# A minibinder at the loops and helices of a fungal ankyrin

A leucine in a surface loop was the most distinctive residue of this site, with nonpolar side chains from several parts of the starting binder gathered around it. It belonged to an ankyrin from Pleosporales, and the sequence used may represent a single domain of that protein. All structures and outcomes described here were computed predictions, and none was tested by experiment.

Target sequence: MNLPNLPEAVVSAITSGDVNRLNDVYQPNDMTLEDIATHAAYHGQPSIMEWCCNQGWRPPRESFNSKLVSCAVYRASSSIFQILIDNGLDLNAQQNEYHGDPLATAVISRNYNFAKWLLEHGHRPRPSGGLFDTDDAIIHTVIADRADQEMLKLLLDHRHDLENTGAGVVAAEEGTVEALRLLLDRGVNIEERRRVTDYRGEEPHDTEGTALHHACKEGIEECVLLLLERGANPLAKDLEGRSCLDIARECINHEYIVWLLENGGSNLKKHFSNCMWEKLNMRLG

Starting minibinder of 91 residues: MKKFRFFRKGGGASDSLVEKMEKVFKKIIKAVKKLKKKGLNTKESTDEAMAKAIKEFLDELAEDDPILYEIYEDKYLDVLRYKFRYLAKSS

The predicted pose of the binder on its target:
């Protein structure tokens, strides 16, 4: 534990939540209230945190790389955060260059209850910050090997706008089919392209293509089928002017995807105009 | 190879962290190139190379800032591997 150094008697008072003992051992010339508050955050001791505020200490309204905030996020205690907010902390103005904001940390750590509390108290879902830059917290729930369907649902339930998250593109690329299904059910734009920044301060730009393009490129057959069933446009061109069929034909062992793109029209006509499917069939010929 | 850019302008990342992430990316690219020369570059071997480089970063973090490491542990490995995979495809 690499907390600020404090005398053993002080640490013991903090870890036990003993405010009276803390009053007896507190020496303002030898220690700071910030260090005590950092320990209170790490150990999840609301009474000690409240004591710090009563002594005149205030959490930062905004912060970058605050050890106190990192400890509070690590503990993931809503009671600690409630005290901090009540004493001036702006929940949406706390960033760390390593782990991002509180919501990103809660989501990545799979801490459902803390993520829920943050959202209910006005935490915005983006930008996650840190190593994740402008990413929406939703991105962290749709990556292969760590998909989190309950967290995804939670994030979807607490927002008005899914535009420019790129979540559908990421889910299709990563092959997280059930996440993609939920996103589509909740009205994510099926034709969305993920906008990314490849340089600090440069304009965002679109990725290579839509969710369907990426599913075709990665060979994710279930995602291709789902996207076609939900009305994805197989005629859309990526940034290099390639259709999904062009991409699938360039890839070794994507024969089933080629078949789906060439033969999906009969079951999918209800979701596309006949003109669109006729044009696809003519081009594939 | 195109220049690697991990952080957006105004994101606030220190020069030290930028350098650390560039070091991780360079290790990944070097390992992937070595696998490719040997004809051993599969998705699995590429993912292992990324995980190794990221774990080295996590080991250094554990020495430098144990509380940040406790937040990270293996929880951030897959998220970082995803981001590096995307960047490696673009280079």
């Amino acid at each position: 534990m690499n907390l600020p150094n404090l005398p053993e008697a002080v640490v013991s008072a903090i870890t036990s939540g003993d405010v009276n003992r803390l009053n007896d051992v507190y020496q303002p010339n030898d220690m700071t209230l910030e260090d005590i508050a950092t320990h209170a955050a790490y150990h999840g001791q609301p009474s000690i945190m409240e004591w710090c505020c009563n002594q005149g200490w205030r959490p930062p309204r905004e912060s970058f790389n605050s050890k106190l905030v990192s400890c509070a996020v690590y503990r993931a205690s809503s009671s600690i955060f409630q005290i901090l907010i009540d004493n001036g902390l702006d929940l949406n103005a706390q960033q760390n260059e390593y782990h991002g904001d509180p919501l990103a940390t809660a989501v990545i750590s799979r801490n459902y209850n803390f993520a829920k509390w943050l959202l209910e108290h006005g935490h915005r879902p983006r930008p996650s910050g840190g190593l994740f830059d402008t990413d929406d917290a939703i991105i962290h729930t749709v990556i292969a090997d760590r998909a989190d369907q309950e967290m995804l649902k939670l994030l979807l339930d607490h927002r008005h706008d899914l535009e420019n998250t790129g979540a559908g593109v990421v889910a299709a690329e990563e092959g997280t089919v059930e996440a993609l299904r939920l996103l589509l059910d909740r009205g994510v734009n099926i034709e969305e392209r993920r906008r990314v920044t490849d340089y600090r301060g440069e304009e965002p730009h679109d990725t290579e293509g839509t969710a369907l393009h990426h599913a075709c490129k990665e060979g994710i057959e279930e995602c291709v089928l789902l996207l076609l069933e939900r009305g994805a446009n197989p005629l859309a061109k990526d940034l290099e002017g390639r259709s999904c069929l062009d991409i699938a034909r360039e890839c070794i062992n994507h024969e089933y995807i080629v078949w789906l793109l060439e033969n999906g029209g009969s079951n999918l006509k209800k979701h596309f105009s006949n003109c669109m499917w006729e044009k696809l069939n003519m081009r594939l010929g | 190879m195109k220049k690697f850019r991990f952080f957006r302008k105004g994101g606030g990342a220190s020069d030290s962290l930028v350098e650390k992430m560039e070091k991780v990316f360079k290790k990944i690219i070097k390992a992937v190139k070595k696998l490719k020369k040997k004809g051993l570059n599969t998705k699995e071997s590429t993912d292992e190379a990324m995980a190794k480089a990221i774990k080295e970063f996590l080991d250094e973090l554990a020495e430098d800032d144990p509380i940040l490491y406790e937040i990270y542990e293996d929880k951030y490995l897959d998220v970082l591997r995803y981001k590096f995979r995307y960047l490696a495809k673009s280079s």

That leucine, Leu131, formed a hydrophobic patch with target Tyr98 and Phe132. The binder approached the patch with its opening loop and all four helices. Its helix 3 also lay against target Cys71 and Tyr74, while helix 4 extended toward the charged target residues Glu173, Glu174 and Arg194. Each step made one or more replacements in the baseline, meaning the best design up to that point.

## 1. Lys75Leu and Tyr82Phe

The helix 4 replacements Lys75Leu and Tyr82Phe together scored far below the starting design. Binder Lys75 had rested against target Ser109, and binder Tyr82 had lain on target Ile143, Val170 and Glu174 while hydrogen bonding to Arg194. The variant could not be placed reliably on the target. Phenylalanine lacks the hydroxyl for that bond, and leucine offers a serine no polar partner, so either replacement could have contributed.

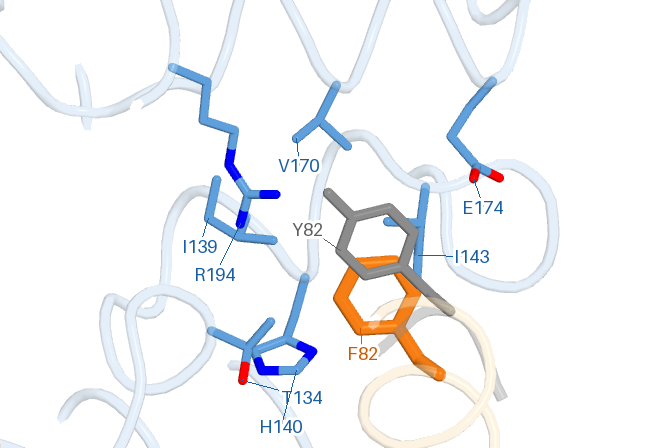
Tyr82Phe, with the old side chain in gray, the new one in orange and target residues, including Ile143, Val170, Glu174 and Arg194, in blue. Throughout, dashed lines are the polar contacts of just the one model drawn; the text counts only contacts that most of the models share.

## 2. Tyr76Trp

Tyr76Trp, in helix 4, was superior by the score and became the baseline. The tyrosine had touched target Ile108 and Phe132, whereas the tryptophan lay against target Tyr98, His99 and Leu131. Nearby, binder Tyr72 moved its hydrogen bond from the backbone of target Tyr98 to that of His99, and the backbone of binder Ile71 gained a bond to target Ser109. The larger indole ring probably covered the hydrophobic patch more fully, although the rearranged neighbors may also have helped.

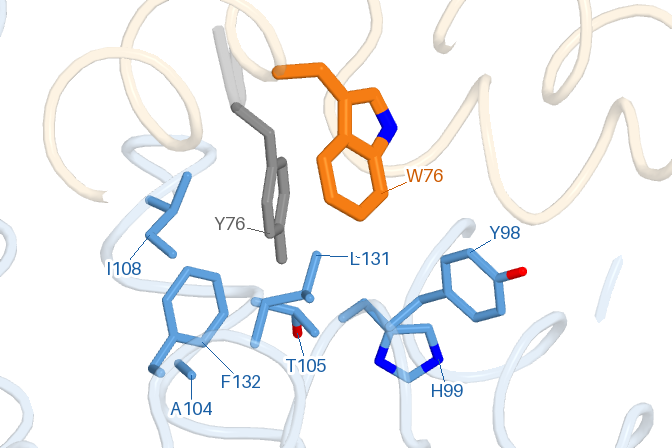
Tyr76Trp among target Tyr98, His99, Ile108, Leu131 and Phe132.

## 3. Met21Gln

With Met21Gln in helix 1, the design scored far below the new baseline. Methionine had contacted target Leu131, and glutamine reached both Leu131 and Phe132, while binder Phe57 moved from target Tyr98 to Leu131. Touching more of the patch was evidently not enough. A likely reason was that an amide gives up hydrogen bonds to water when buried, and nonpolar neighbors cannot replace them.

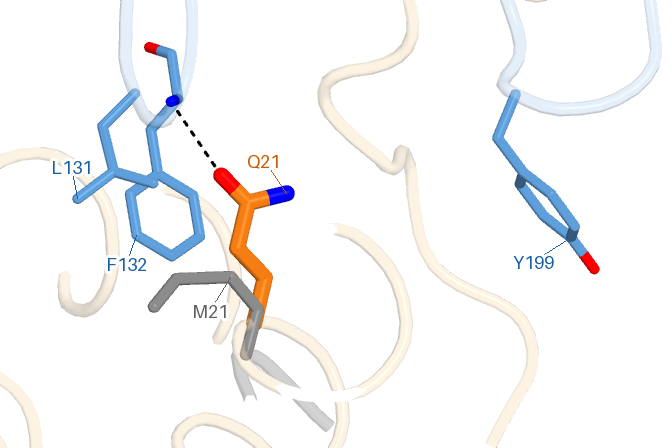
Met21Gln beside target Leu131, Phe132 and Tyr199.

## 4. Asp74Pro

Asp74Pro, near the beginning of helix 4, was inferior by the score. Neither residue made a lasting contact with the target. However, binder Tyr72 returned its hydrogen bond to the backbone of target Tyr98, and binder Ile71 lost its bond to target Ser109. Proline restricts backbone geometry, so it may have acted indirectly by altering the junction of helices 3 and 4.

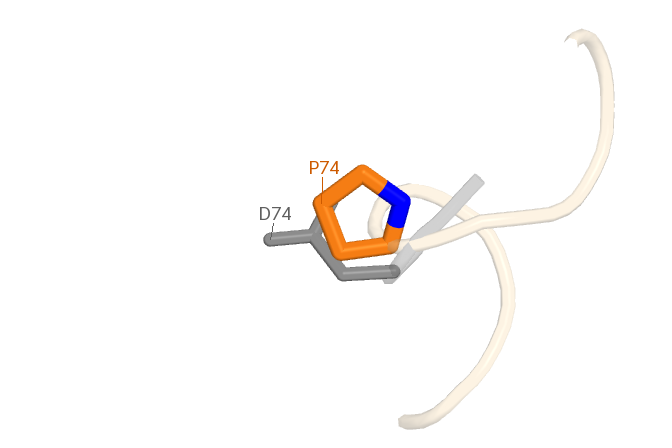
Asp74Pro, with no target residue near enough to be drawn.

## 5. Ile67Phe

The helix 3 replacement Ile67Phe scored below the baseline. Isoleucine had fitted against target Met1, Asn2, Leu3, Tyr42 and Cys71. Phenylalanine gave up target Asn2 and Leu3 in favor of Ser70 and Tyr74, and the hydrogen bonds from binder Glu70 to target Tyr42 and from binder Ile71 to target Ser109 disappeared. Both side chains are hydrophobic, which suggested that the ring's size and shape were the difficulty.

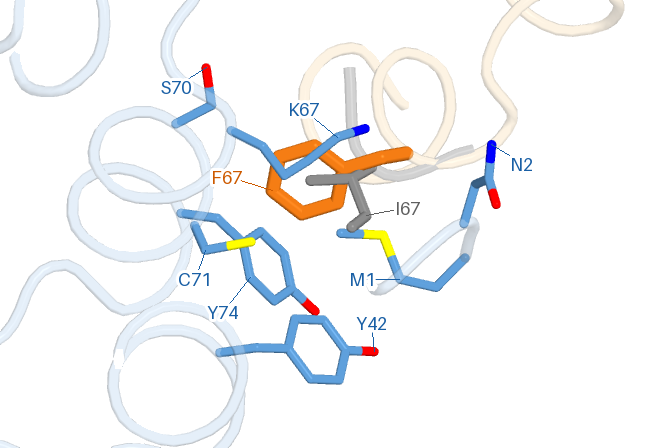
Ile67Phe among target Met1, Asn2, Tyr42, Ser70, Cys71 and Tyr74.

## 6. Asp74Pro and Tyr86Glu

Combining Asp74Pro with Tyr86Glu, both in helix 4, gave a design inferior by the score. Binder Tyr86 had leaned on target Asp198. The glutamate touched target Val196 and formed a salt bridge with Arg194, but it also approached the negative charge of target Asp135, which may have offset that attraction. The proline remained out of contact, and the hydrogen bond changes of step 4 recurred. Since proline alone had already lowered the score, the glutamate's own effect was uncertain.

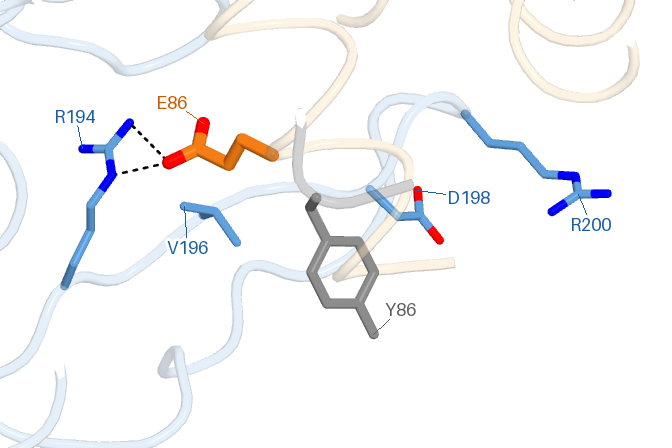
Tyr86Glu near target Arg194, Val196, Asp198 and Arg200.

## 7. Glu22Phe

Glu22Phe, in helix 1, scored far below the baseline. The glutamate had only grazed target Tyr199, and the phenylalanine found no stable partner. The binder shifted on the target, separating binder Phe7 from target Leu131 and binder Leu61 from target Tyr98. The local contacts did not explain this movement, though a largely exposed position might be expected to suit a charged side chain better than an aromatic one.

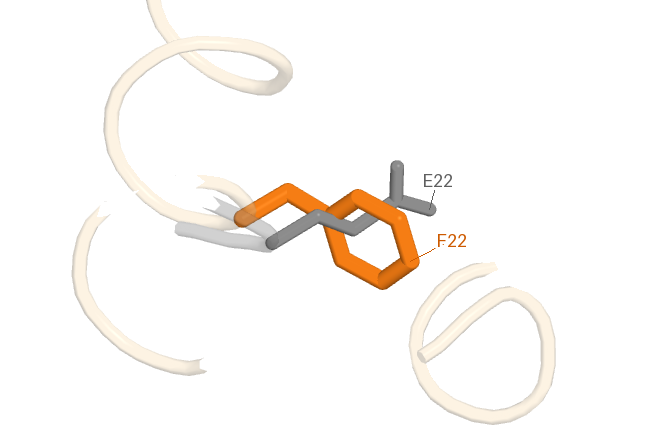
Glu22Phe, with the old binder laid onto the new pose and no target residue within drawing range.

## 8. Asp78Lys and Leu80Val

The pair Asp78Lys and Leu80Val, in helix 4, was greatly inferior by the score. Binder Asp78 had touched target Arg146 while sitting near the like charge of Asp145, and binder Leu80 had pressed against target Leu131. No dependable arrangement of the complex emerged for the variant. Lysine may have exchanged one repulsion for another, and the shorter valine, which also favors helices less, may have fallen short of Leu131. The two effects could not be separated.

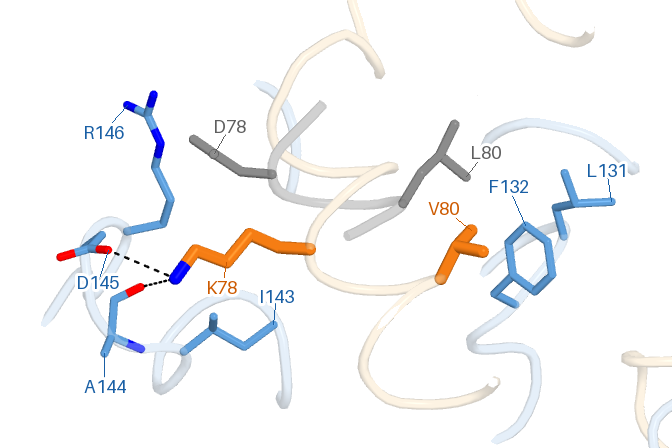
Asp78Lys and Leu80Val with target Leu131, Phe132, Asp145 and Arg146.

## 9. Leu68Val and Ser90Leu

Leu68Val in helix 3 and Ser90Leu at the end of helix 4 together scored above the baseline, and both were carried forward with Tyr76Trp. Binder Leu68 had contacted target Tyr98, and valine met His99 as well. Binder Ser90 had lacked a steady partner, whereas leucine brushed target Tyr199, Arg200 and Glu208.

Elsewhere, binder Lys9 gained a salt bridge to target Glu202, binder Phe57 reached target Leu131, and binder Ile71 reached target Val73, although binder Glu70 lost its hydrogen bond to target Tyr42. The smaller valine may have let helix 3 settle more closely, but neither replacement was tried alone, so the gain belonged to the pair.

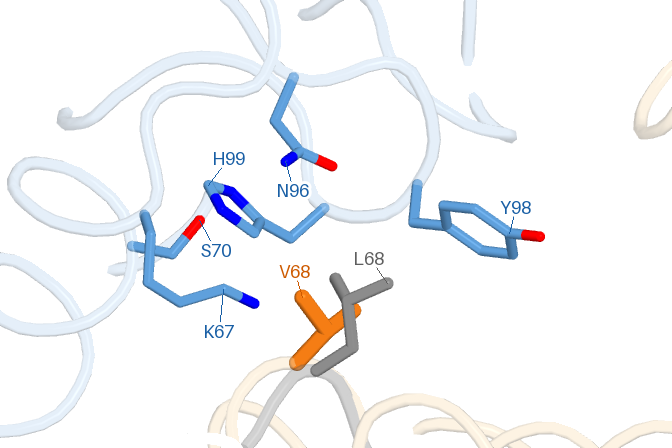
Leu68Val near target Lys67, Ser70, Asn96, Tyr98 and His99.

## 10. Asp74Pro

Applied to the new baseline, Asp74Pro again scored below it. The position stayed clear of the target, yet binder Ile71 parted from target Val73, and binder Arg8 and Lys9 lost their salt bridges to target Asp133 and Glu202. A decline in two different backgrounds supported the inference that proline disturbed the binder's own backbone.

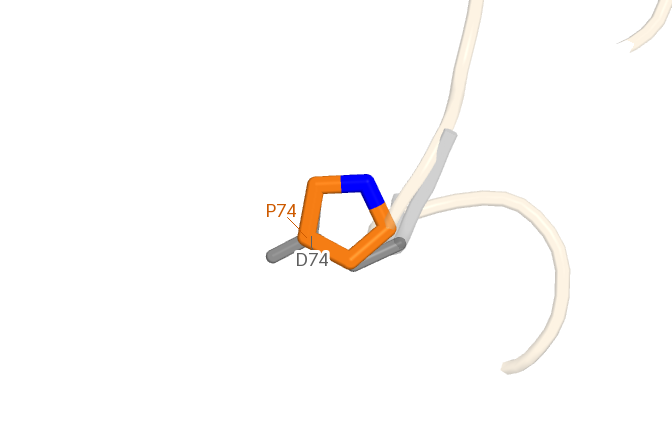
Asp74Pro, with no target residue close enough to appear.

## 11. Ile67Phe and Asp74Pro

A design carrying Ile67Phe in helix 3 and Asp74Pro in helix 4 was far inferior by the score. The phenylalanine kept target Tyr42 and Cys71 but lost Asn2 and Leu3, and the proline made no lasting contact. Binder Phe6 also left target Leu131, and binder Phe57 left target Tyr98. Each replacement had been unfavorable alone, and together they appeared to loosen the cover over the hydrophobic patch.

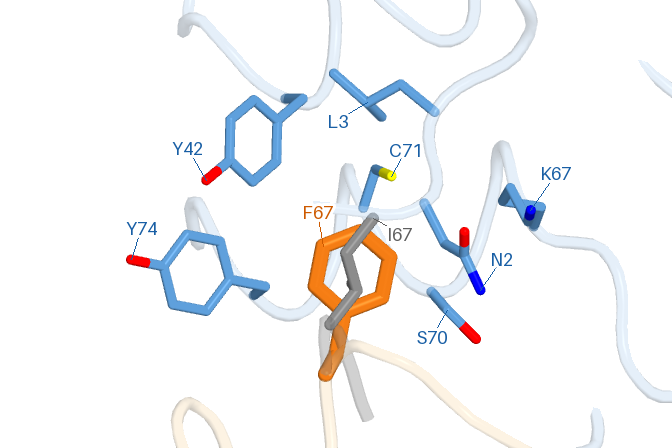
Ile67Phe with target Asn2, Leu3, Tyr42 and Cys71.

## 12. Phe4Glu and Asp78Lys

Phe4Glu in the opening loop, together with Asp78Lys in helix 4, scored below the baseline. Binder position 4 had no consistent target contact before or after, and the lysine touched target Arg146 as the aspartate had. Binder Phe6 lost its contact with target Leu131. A disturbed loop or a positive charge beside arginine could each have been responsible.

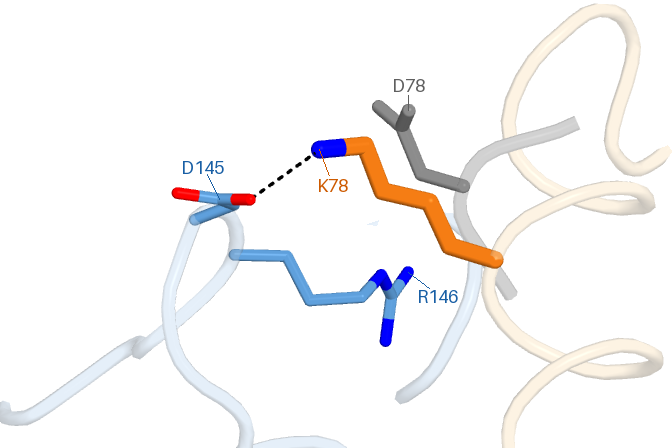
Asp78Lys beside target Asp145 and Arg146.

## 13. Val79Leu

Val79Leu, in helix 4, scored about level with the baseline and was not retained. Leucine met the same target residues as valine, namely Ile108, Phe132 and Arg146, so the site seemed to accept an extra carbon without rewarding it. The salt bridges of binder Arg8 and Lys9 disappeared at no evident cost, suggesting that they mattered little.

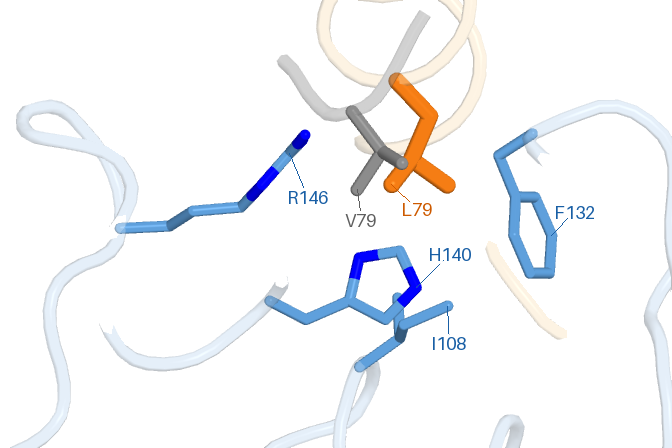
Val79Leu among target Ile108, Phe132, His140 and Arg146.

## 14. Ile67Phe

Made alone in helix 3 of the current baseline, Ile67Phe scored far below it. Of the isoleucine's target partners, Asn2, Leu3, Tyr42 and Cys71, the ring kept only Cys71 and turned toward Met1, Ser70 and Tyr74. As in step 11, binder Phe6 and Phe57 lost target Leu131 and Tyr98 respectively. Every design with this phenylalanine had lost its contact with target Asn2 and Leu3, consistent with a recess better shaped for isoleucine.

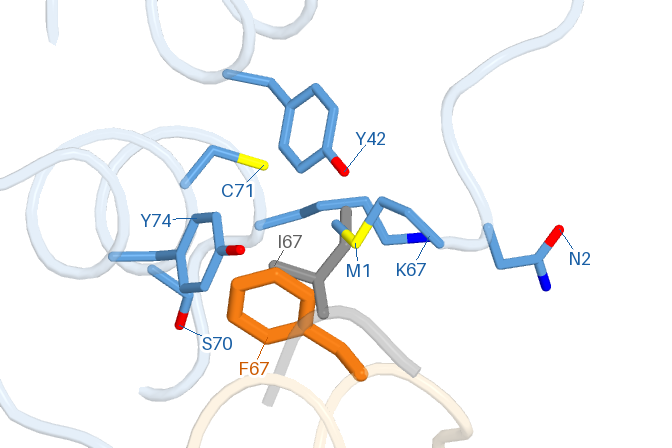
Ile67Phe near target Met1, Tyr42, Ser70, Cys71 and Tyr74.

## 15. Met21Tyr and Pro66Val

Met21Tyr in helix 1 and Pro66Val in helix 3 were jointly inferior by the score. The tyrosine abandoned methionine's contact with target Leu131 and only skimmed Tyr199. The valine lightly touched target Met1 and Asn2, where proline had sat against Asn2. Together with step 3, this suggested that binder position 21 suited a flexible nonpolar chain, although removing a proline from the start of a helix may also have mattered.

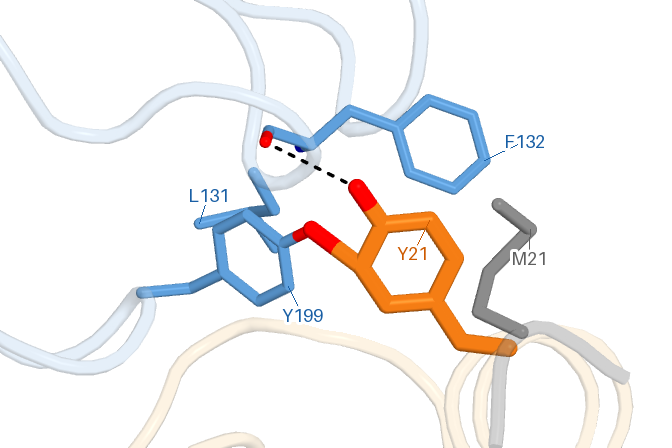
Met21Tyr with target Leu131, Phe132 and Tyr199.

## 16. Tyr86Gln

After Tyr86Gln in helix 4, the score was essentially unchanged, and the baseline stood. In this background the tyrosine had lain against target Tyr199, whereas glutamine hydrogen bonded to target Glu173. A polar contact apparently compensated for an aromatic one at this edge of the interface.

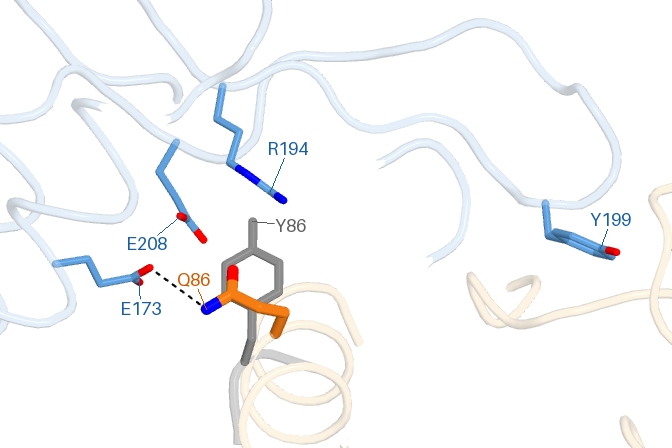
Tyr86Gln near target Glu173, Arg194, Tyr199 and Glu208.

## The resulting design

The best design overall came from step 9. It carried Leu68Val, Tyr76Trp and Ser90Leu, scored above the starting design, and had a confidently predicted interface.

Final sequence: MKKFRFFRKGGGASDSLVEKMEKVFKKIIKAVKKLKKKGLNTKESTDEAMAKAIKEFLDELAEDDPIVYEIYEDKWLDVLRYKFRYLAKLS

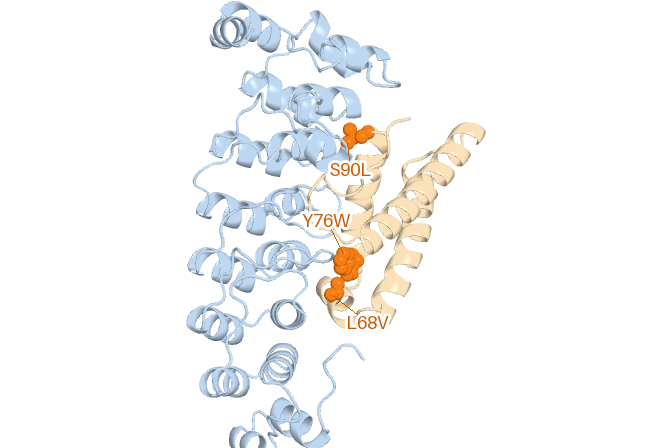
The whole final complex, with the target in pale blue, the binder in pale orange and the side chains that differ from the start as orange spheres.

## What the target asked of a binder

The predictions favored close nonpolar cover of target Tyr98, His99, Leu131 and Phe132. Binder Phe6, Phe7, Leu17, Met21, Phe57, Leu61, Val68, Tyr72, Trp76 and Leu80 supplied much of it. The clearest preferences were for tryptophan over tyrosine at binder position 76, methionine over glutamine at 21, and isoleucine over phenylalanine at 67, which faced target Leu3 and Cys71. Binder Val68 and Leu90 were favored as a pair, while position 79 accepted valine or leucine, and position 86 tyrosine or glutamine.

Polar contacts bordered this core, joining binder Ser14 to target Glu97, binder Asp65 to target Lys67, binder Tyr82 to target Arg194, and binder Lys89 to target Glu173 and Glu218, though none was tested in isolation. The predictions argued against proline at binder position 74 and phenylalanine at 22, even though neither engaged the target. On the weaker evidence of paired replacements, they also favored leaving binder Lys75, Asp78, Leu80 and Tyr82 unchanged.